The target is a polymerase beta nucleotidyltransferase domain-containing protein from the PVC group of bacteria. Its binding site spans helices, strands and loops, with an acidic cluster, a hydrophobic patch and several lysines.

Target sequence: MVKFVTERENEILQGVIKILKKDLAPRRIILFGSRAKGKFQKGSDFDFAVDLKKPDFNIERKIKEKIEAISGLYGVDVVYLKSVDEGFRKIVQKTGKVIYER

Starting binder, a 121-residue nanobody: QVQLVESGGGLVQAGGSLRLSCAASGFTGIVWRMEWYRQAPGKEREGVAAILYGGHGTRYADSVKGRFTISRDNAKNTVYLQMNSLKPEDTAVYYCNVKILYDDGDSYYYWGQGTQVTVSA

Structure prediction before any mutation:
Amino acid sequence: MVKFVTERENEILQGVIKILKKDLAPRRIILFGSRAKGKFQKGSDFDFAVDLKKPDFNIERKIKEKIEAISGLYGVDVVYLKSVDEGFRKIVQKTGKVIYER
Amino acid sequence: QVQLVESGGGLVQAGGSLRLSCAASGFTGIVWRMEWYRQAPGKEREGVAAILYGGHGTRYADSVKGRFTISRDNAKNTVYLQMNSLKPEDTAVYYCNVKILYDDGDSYYYWGQGTQVTVSA
Repeated sequence: MVKFVTERENEILQGVIKILKKDLAPRRIILFGSRAKGKFQKGSDFDFAVDLKKPDFNIERKIKEKIEAISGLYGVDVVYLKSVDEGFRKIVQKTGKVIYER
Repeated sequence: QVQLVESGGGLVQAGGSLRLSCAASGFTGIVWRMEWYRQAPGKEREGVAAILYGGHGTRYADSVKGRFTISRDNAKNTVYLQMNSLKPEDTAVYYCNVKILYDDGDSYYYWGQGTQVTVSA
């Protein structure tokens, strides 16, 4: 379980997981970056990755809109690991924390 | 040492165009997010545009949609902001911001020093 600083941050984390599960049905959702490393401060971005290729433009845009509606001022990024180069993918897989797996 | 070199600012009349550039160097990680922010006198710094690695798309503030276009050259680790149909309210110092992911999974933000954009009536 990834720790969070505030109830608001927990709401963002759980809300994003719910959106990604519903709209993309990924096998795994990975949190990476500072929050996965425990080196984050209050207000730090959330960096999520899914083990999928990037969906078509309209689907991706709608997912981003749903996420922005719940994240407010917090930065939230979603990366599609099958659509990045091997170097980036390996770093995320090696150092990230799996926060959902089916 | 991470270095961000911003350029392309200046004075332009309303309706005109400018192209900002920001080149990132001096690191071994992967720049996976590049952004432009701006700060007008007496106002808080606000996000203008963002572009993500691997074709993960772009984001724009509502106030600039349709007028500004962000792009990047991954080989040069350089981000661009094409600003068209400029208005006096676009006057601000524009800052480049990059997020770098390192081999150990650490991720850091780095800020440029800013470039002035002034749009006269």

Residues are numbered sequentially along each chain, not by an antibody scheme. All structures and effects on binding described here come from computation rather than experiment.

In the starting complex, the binder's Ile30 and Trp32 in CDR1 lie against target Phe88, with Trp32 also reaching Phe32, Asp47, Asp77 and Val79. Binder Arg33 and Arg59 pair with target Asp77. CDR2 contacts the target stretch from Val79 to Phe88, while CDR3 engages both charged and hydrophobic residues. This design is the initial running best.

The first variant changes glycine 54 to phenylalanine in CDR2 and leucine 101 to glutamine in CDR3. Gly54 only grazes target Ser83, whereas Leu101 packs against target Phe32, Phe88 and Ile91. Predicted affinity decreases, and no reliable pose emerges. A polar amide plausibly suits that hydrophobic patch poorly, although the new ring at 54 could also be responsible.

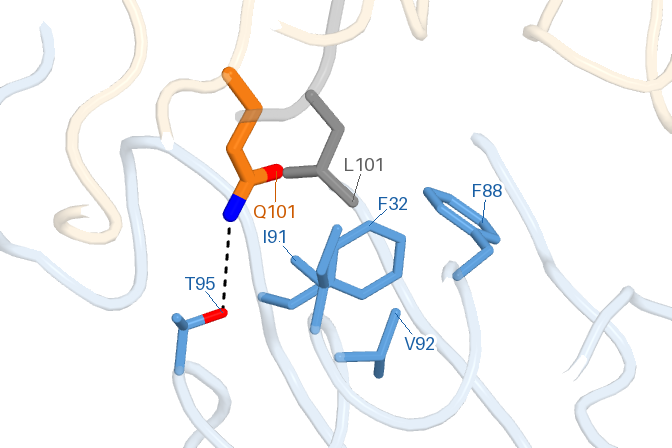
Leucine 101 to glutamine near target Phe32, Phe88 and Ile91, with the old side chain gray, the new one orange and target residues blue. These views use one predicted model apiece and draw its polar contacts as dashes; only those that persist from model to model count as bonds in the text.

The next variant combines glycine 54 to lysine with lysine 99 to glycine. Gly54 lies at the edge of target Ser83, and Lys99 in CDR3 forms salt bridges with target Asp45 and Asp47. Predicted binding is weaker, with the binder's placement uncertain. Removing a positive charge from the acidic cluster is a likely cause, but this pair cannot establish it.

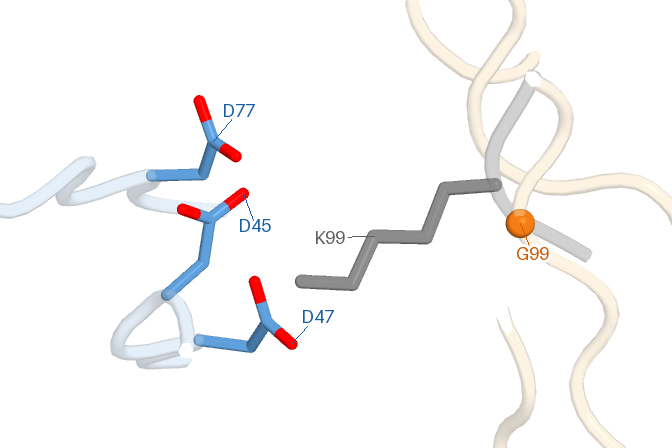
Lysine 99 to glycine beside target Asp45, Asp47 and Asp77.

Leucine 52 to histidine in CDR2 is paired with glycine 105 to serine in CDR3. Leu52 brushes target Asp77, and Gly105 sits lightly against target Gly33, Lys37, Ile91 and Thr95. The combination is predicted to be deleterious. No dependable pose results, and the sparse original contacts do not reveal which substitution matters.

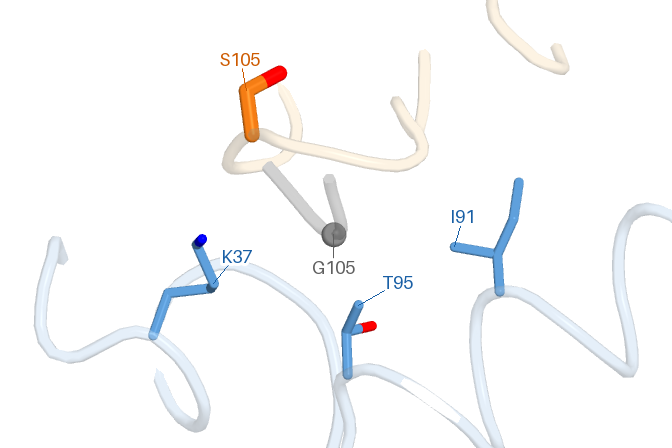
Glycine 105 to serine, laid onto the earlier pose, with target Lys37, Ile91 and Thr95.

Glycine 54 to isoleucine is tested alone, at the position skirting target Ser83. It is predicted to be neutral and is not retained. Ile54 just reaches target Asp85; elsewhere, binder Lys99 gains a salt bridge to target Asp77 and binder Asp106 loses one to target Lys37. Position 54 apparently has room for a side chain, though this one adds little.

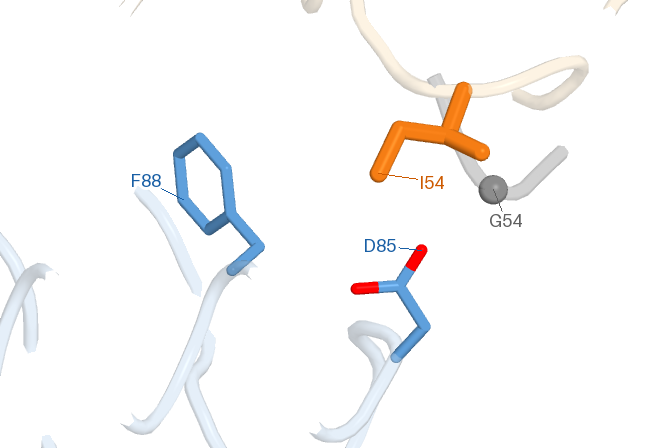
Glycine 54 to isoleucine near target Asp85 and Phe88, with the old binder laid onto the new pose.

Serine 107 to arginine alters a CDR3 residue in marginal contact with target Gly33 and Ser34. Predicted affinity falls, and the complex cannot be modelled with confidence. Target Asp45 and Asp47 are nearby, but arginine may be too long for the space or may compete with binder Lys99.

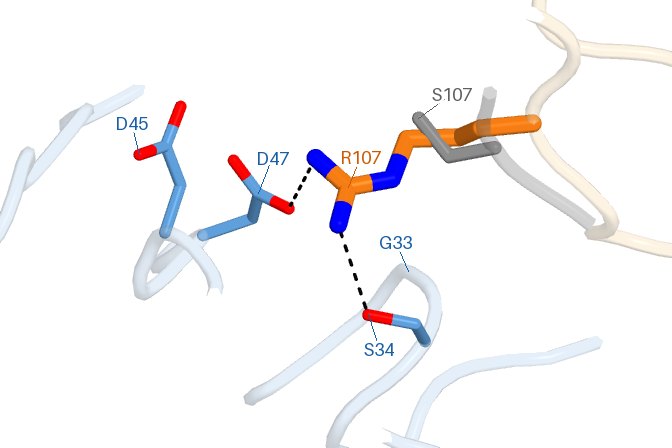
Serine 107 to arginine with target Gly33, Ser34, Asp45 and Asp47.

Glycine 105 to serine recurs, now with tyrosine 109 to histidine. Gly105 borders target Lys37, Ile91 and Thr95, while Tyr109 in CDR3 hydrogen-bonds to target Asp45. The pair is predicted to be damaging and leaves the pose unresolved. The shorter histidine may not reach Asp45, but the serine could account for the result by itself.

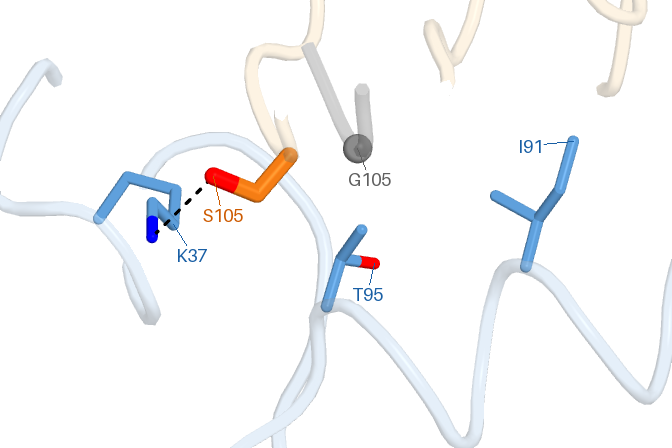
Glycine 105 to serine beside target Lys37, Ile91 and Thr95.

Glycine 105 to isoleucine places a branched hydrophobic group where the binder skims target Gly33, Lys37, Ile91 and Thr95. Predicted binding is weaker, again without a trustworthy pose. Despite the neighbouring Ile91, the position may lack room, or the loop may need a backbone conformation that favors glycine.

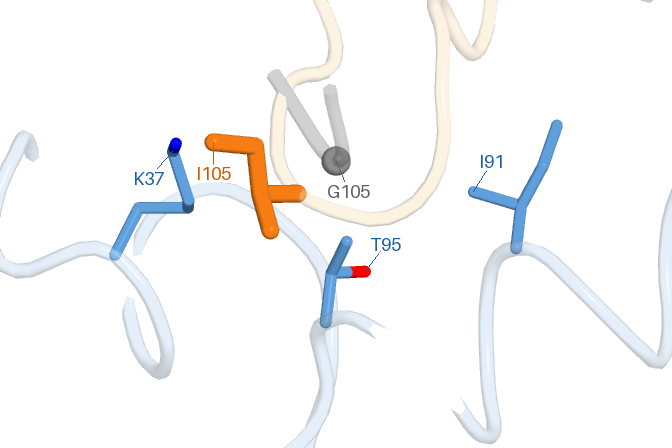
Glycine 105 to isoleucine, laid onto the earlier pose, near target Lys37, Ile91 and Thr95.

Lysine 99 to glycine, made alone, removes the side chain that bridges target Asp45 and Asp47. Predicted affinity decreases, and no clear binding mode remains. This substitution is therefore sufficient for a loss, probably because two neighbouring carboxylates are left without their positive partner.

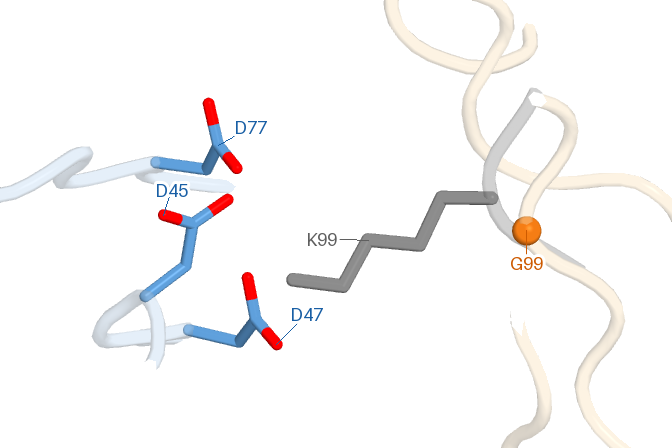
Lysine 99 to glycine with target Asp45, Asp47 and Asp77.

Glycine 105 to serine is also tested singly, in its position beside target Gly33, Lys37, Ile91 and Thr95. It is predicted to be deleterious, and the pose is uncertain. Both a small polar and a larger hydrophobic side chain thus fare poorly, suggesting that glycine itself matters. The two earlier pairs containing Ser105 consequently say little about His52 or His109.

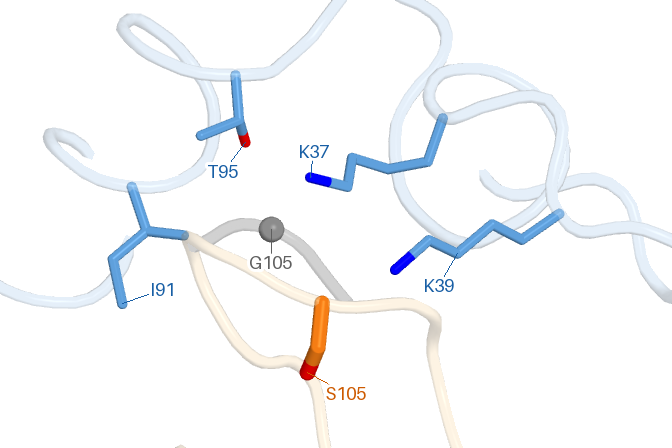
Glycine 105 to serine, laid onto the earlier pose, among target Lys37, Lys39, Ile91 and Thr95.

Lysine 99 to arginine accompanies leucine 101 to isoleucine. The original residues engage target Asp45 and Asp47, and target Phe32, Phe88 and Ile91, respectively. The pair is predicted to be tolerated, without a gain, so the starting design remains the running best. Arg99 bridges only Asp47, Ile101 packs against Phe88 and Ile91, and binder Tyr109 loses its bond to Asp45. Retaining positive charge and hydrophobicity seems to preserve enough of the interface.

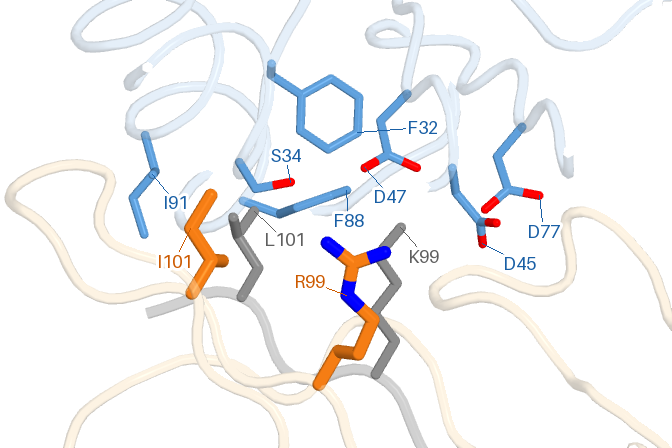
Lysine 99 to arginine and leucine 101 to isoleucine, with target Asp45, Asp47, Phe32, Phe88 and Ile91.

Tyrosine 53 to arginine in CDR2 is combined with serine 107 to aspartate. Tyr53 packs against target Val84, Asp85 and Phe88 and hydrogen-bonds to Asp85; Ser107 grazes target Gly33 and Ser34. Predicted affinity rises sharply, making this the running best. Arg53 forms a salt bridge with Asp85 while still lying against Phe88. Asp107 rests on Gly33 and hydrogen-bonds to the Ser34 backbone, despite the like charge of nearby target Asp47. Binder Gly57 and Asp103 also gain backbone hydrogen bonds to target Glu60 and Lys94, respectively. Either substitution, or both, could underlie the gain.

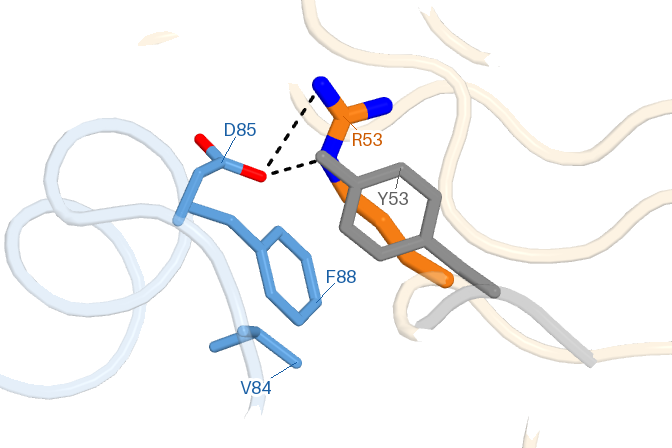
Tyrosine 53 to arginine with target Val84, Asp85 and Phe88.

On this background, leucine 52 to phenylalanine is paired with aspartate 107 to serine. Leu52 now packs against target Asp77, and Asp107 contacts target Gly33 and Ser34. Predicted binding is weaker. Both new residues make only slight contact, and binder Trp32 loses packing against target Phe32, Asp47 and Asp77, though it gains a hydrogen bond to Asp77. The result fits a useful role for Asp107, but the bulkier Phe52 may instead disturb Trp32.

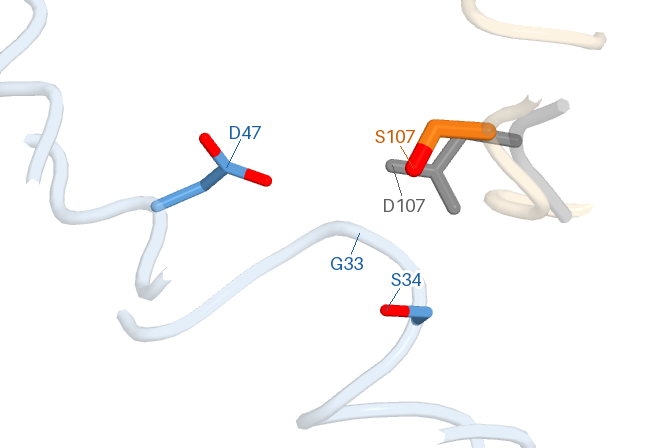
Aspartate 107 to serine near target Gly33, Ser34 and Asp47.

Leucine 101 to isoleucine returns alongside aspartate 103 to glutamate in CDR3. Leu101 occupies the target's Phe32, Phe88 and Ile91 patch, and the Asp103 backbone bonds to target Lys94. Predicted affinity increases, and both substitutions enter the running best. Ile101 keeps all three hydrophobic partners, whereas Glu103 loses the hydrogen bond and merely brushes target Ile91 and Thr95. These contacts do not explain the gain or assign it to either residue.

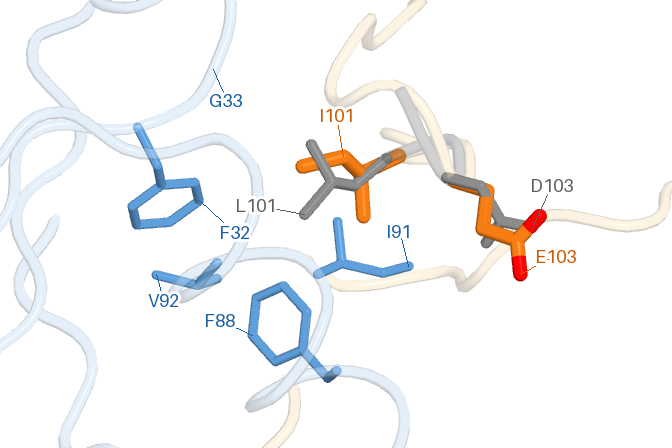
Leucine 101 to isoleucine and aspartate 103 to glutamate, with target Phe32, Phe88 and Ile91.

Alanine 50 to threonine changes a CDR2 residue that has no consistent contact with the target. The substitution is predicted to be advantageous and joins the running best. Thr50 also makes no consistent contact, so any effect is presumably indirect, perhaps through support of neighbouring binder residues.

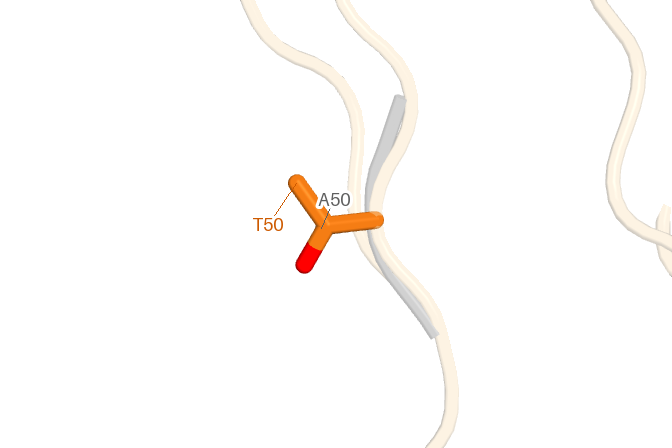
Alanine 50 to threonine, with no target residue close enough to be drawn.

Arginine 53 to lysine comes with glycine 54 to aspartate. Arg53 pairs with target Asp85 and packs against it and Phe88, while Gly54 skirts target Ser83 and Val84. Predicted affinity falls steeply. Lys53 keeps the salt bridge but not the packing, and binder Trp32 loses contact with target Phe32 and Asp47. Asp54 packs against Val84 and bonds to the Asp85 backbone, yet brings two negative charges together. Lost packing and repulsion may both contribute.

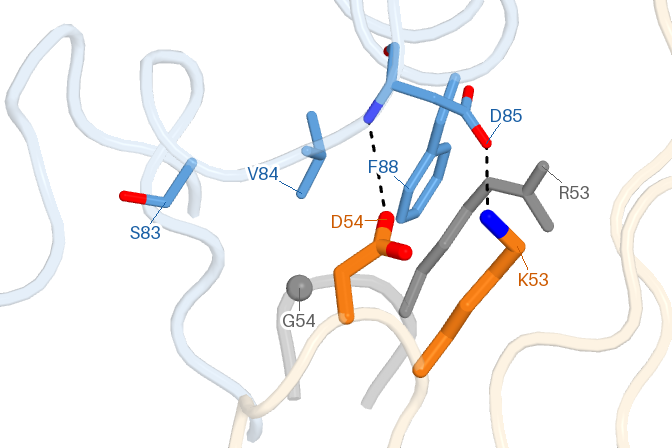
Arginine 53 to lysine and glycine 54 to aspartate beside target Ser83, Val84, Asp85 and Phe88.

Another variant changes arginine 53 to tryptophan and aspartate 104 to leucine. Arg53 engages target Asp85 and Phe88, and Asp104 in CDR3 bonds through its backbone to target Lys37. Predicted binding is much weaker. Trp53 touches Asp85 but loses the salt bridge and Phe88 packing, while Leu104 retains the backbone bond. This points toward position 53, although removing a negative charge near Lys37 may also be costly.

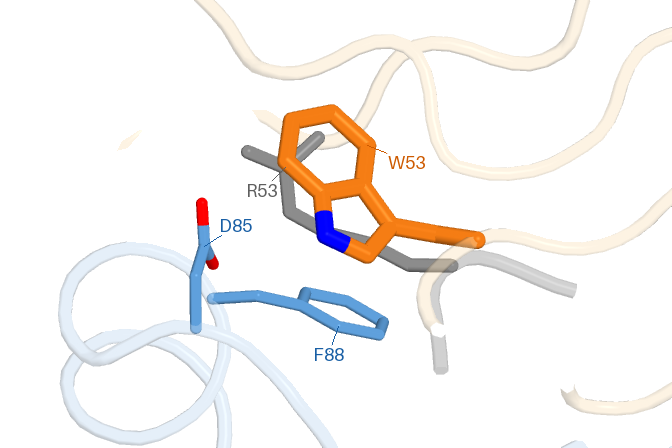
Arginine 53 to tryptophan with target Asp85 and Phe88.

Glycine 54 to lysine is next combined with aspartate 107 to leucine. Gly54 lightly contacts target Ser83 and Val84, and Asp107 lies on target Gly33, close to Asp47. The pair is predicted to be strongly damaging. Lys54 stays peripheral, while Leu107 packs against target Phe32, Gly33 and Asp47, and binder Trp32 loses Phe32 and Asp47. Leucine may crowd out the tryptophan, though Trp32 loses the same contacts in other variants and Lys54 is not excluded as a cause.

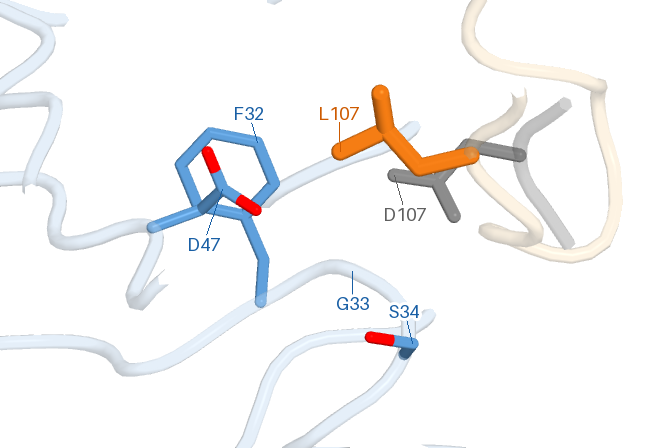
Aspartate 107 to leucine among target Phe32, Gly33, Ser34 and Asp47.

Glycine 105 to alanine is paired with aspartate 106 to asparagine. Gly105 borders target Gly33, Lys37, Ile91 and Thr95, while Asp106 forms salt bridges with target Lys37 and Lys39. Predicted affinity decreases greatly, and no credible pose is obtained. A neutral amide cannot form those salt bridges, and even a methyl group at 105 may be unwelcome, given the serine and isoleucine results.

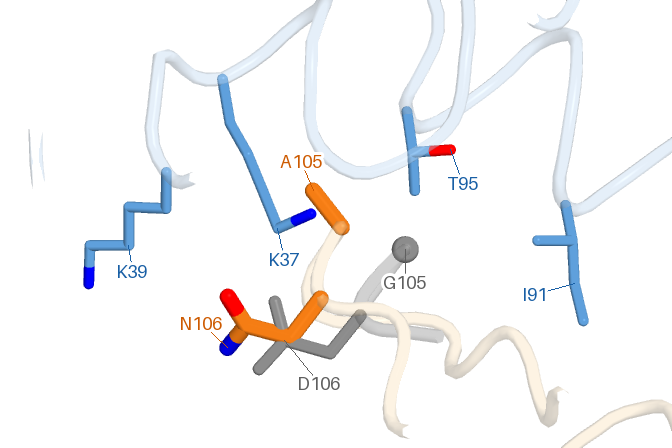
Glycine 105 to alanine and aspartate 106 to asparagine, with target Lys37, Lys39, Ile91 and Thr95.

Lysine 99 to asparagine and tyrosine 109 to phenylalanine alter two partners of target Asp45, with Lys99 also bridging target Asp47. The combination is predicted to be highly deleterious. Neither new residue maintains target contact, although binder Arg33 gains a salt bridge to Asp47. Losing both the charge and the hydroxyl probably leaves the acidic cluster poorly satisfied.

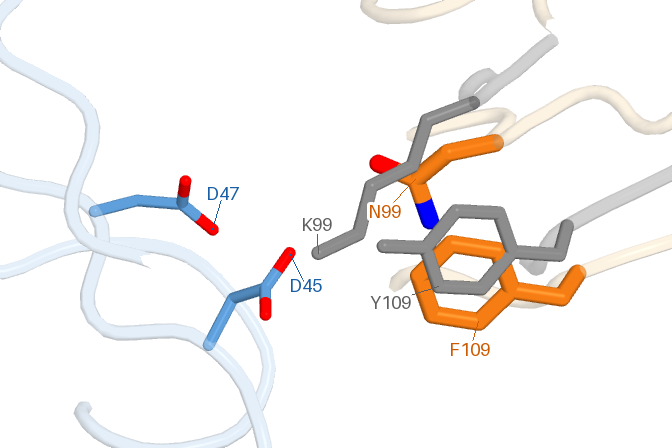
Lysine 99 to asparagine and tyrosine 109 to phenylalanine near target Asp45 and Asp47.

The best design overall carries alanine 50 to threonine, tyrosine 53 to arginine, leucine 101 to isoleucine, aspartate 103 to glutamate and serine 107 to aspartate. Its interface is modelled with confidence, and its predicted binding is much stronger than that of the starting design.

Final sequence: QVQLVESGGGLVQAGGSLRLSCAASGFTGIVWRMEWYRQAPGKEREGVATILRGGHGTRYADSVKGRFTISRDNAKNTVYLQMNSLKPEDTAVYYCNVKIIYEDGDDYYYWGQGTQVTVSA

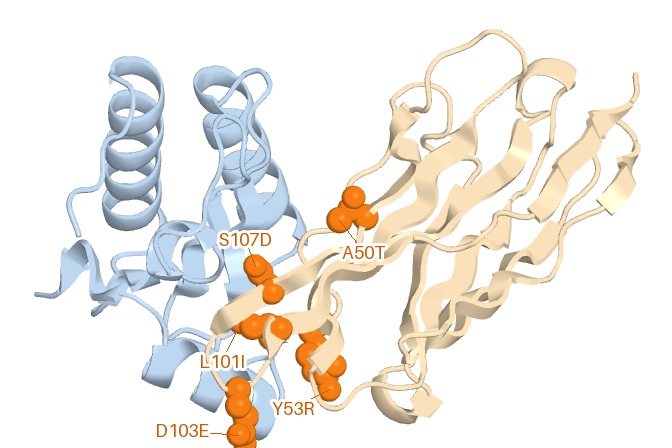
The final complex, with the target pale blue, the binder pale orange and side chains that differ from the start as orange spheres.

For this target, the predictions favor matched charges around a hydrophobic core. Target Asp45, Asp47 and Asp77 call for a positive residue at binder position 99, supported by Arg33, Arg59 and the Tyr109 hydroxyl, while target Lys37 and Lys39 pair with binder Asp106. The target's Phe32, Phe88 and Ile91 patch suits leucine or isoleucine at binder position 101, together with Trp32 and Ile30, which were never varied. Binder Arg53, spanning target Asp85 and Phe88, and Asp107, against target Gly33, are favored as a pair. Thr50 is favored without direct contact, and Glu103 only in company with Ile101.

The predictions disfavor replacing binder Gly105, removing the charge at 99 and placing arginine at 107. With less certainty, because they were tested only in pairs, they also argue against a polar residue at 101, leucine at 107, a charge at 54, neutralizing Asp106, and exchanging Arg53 for lysine or tryptophan.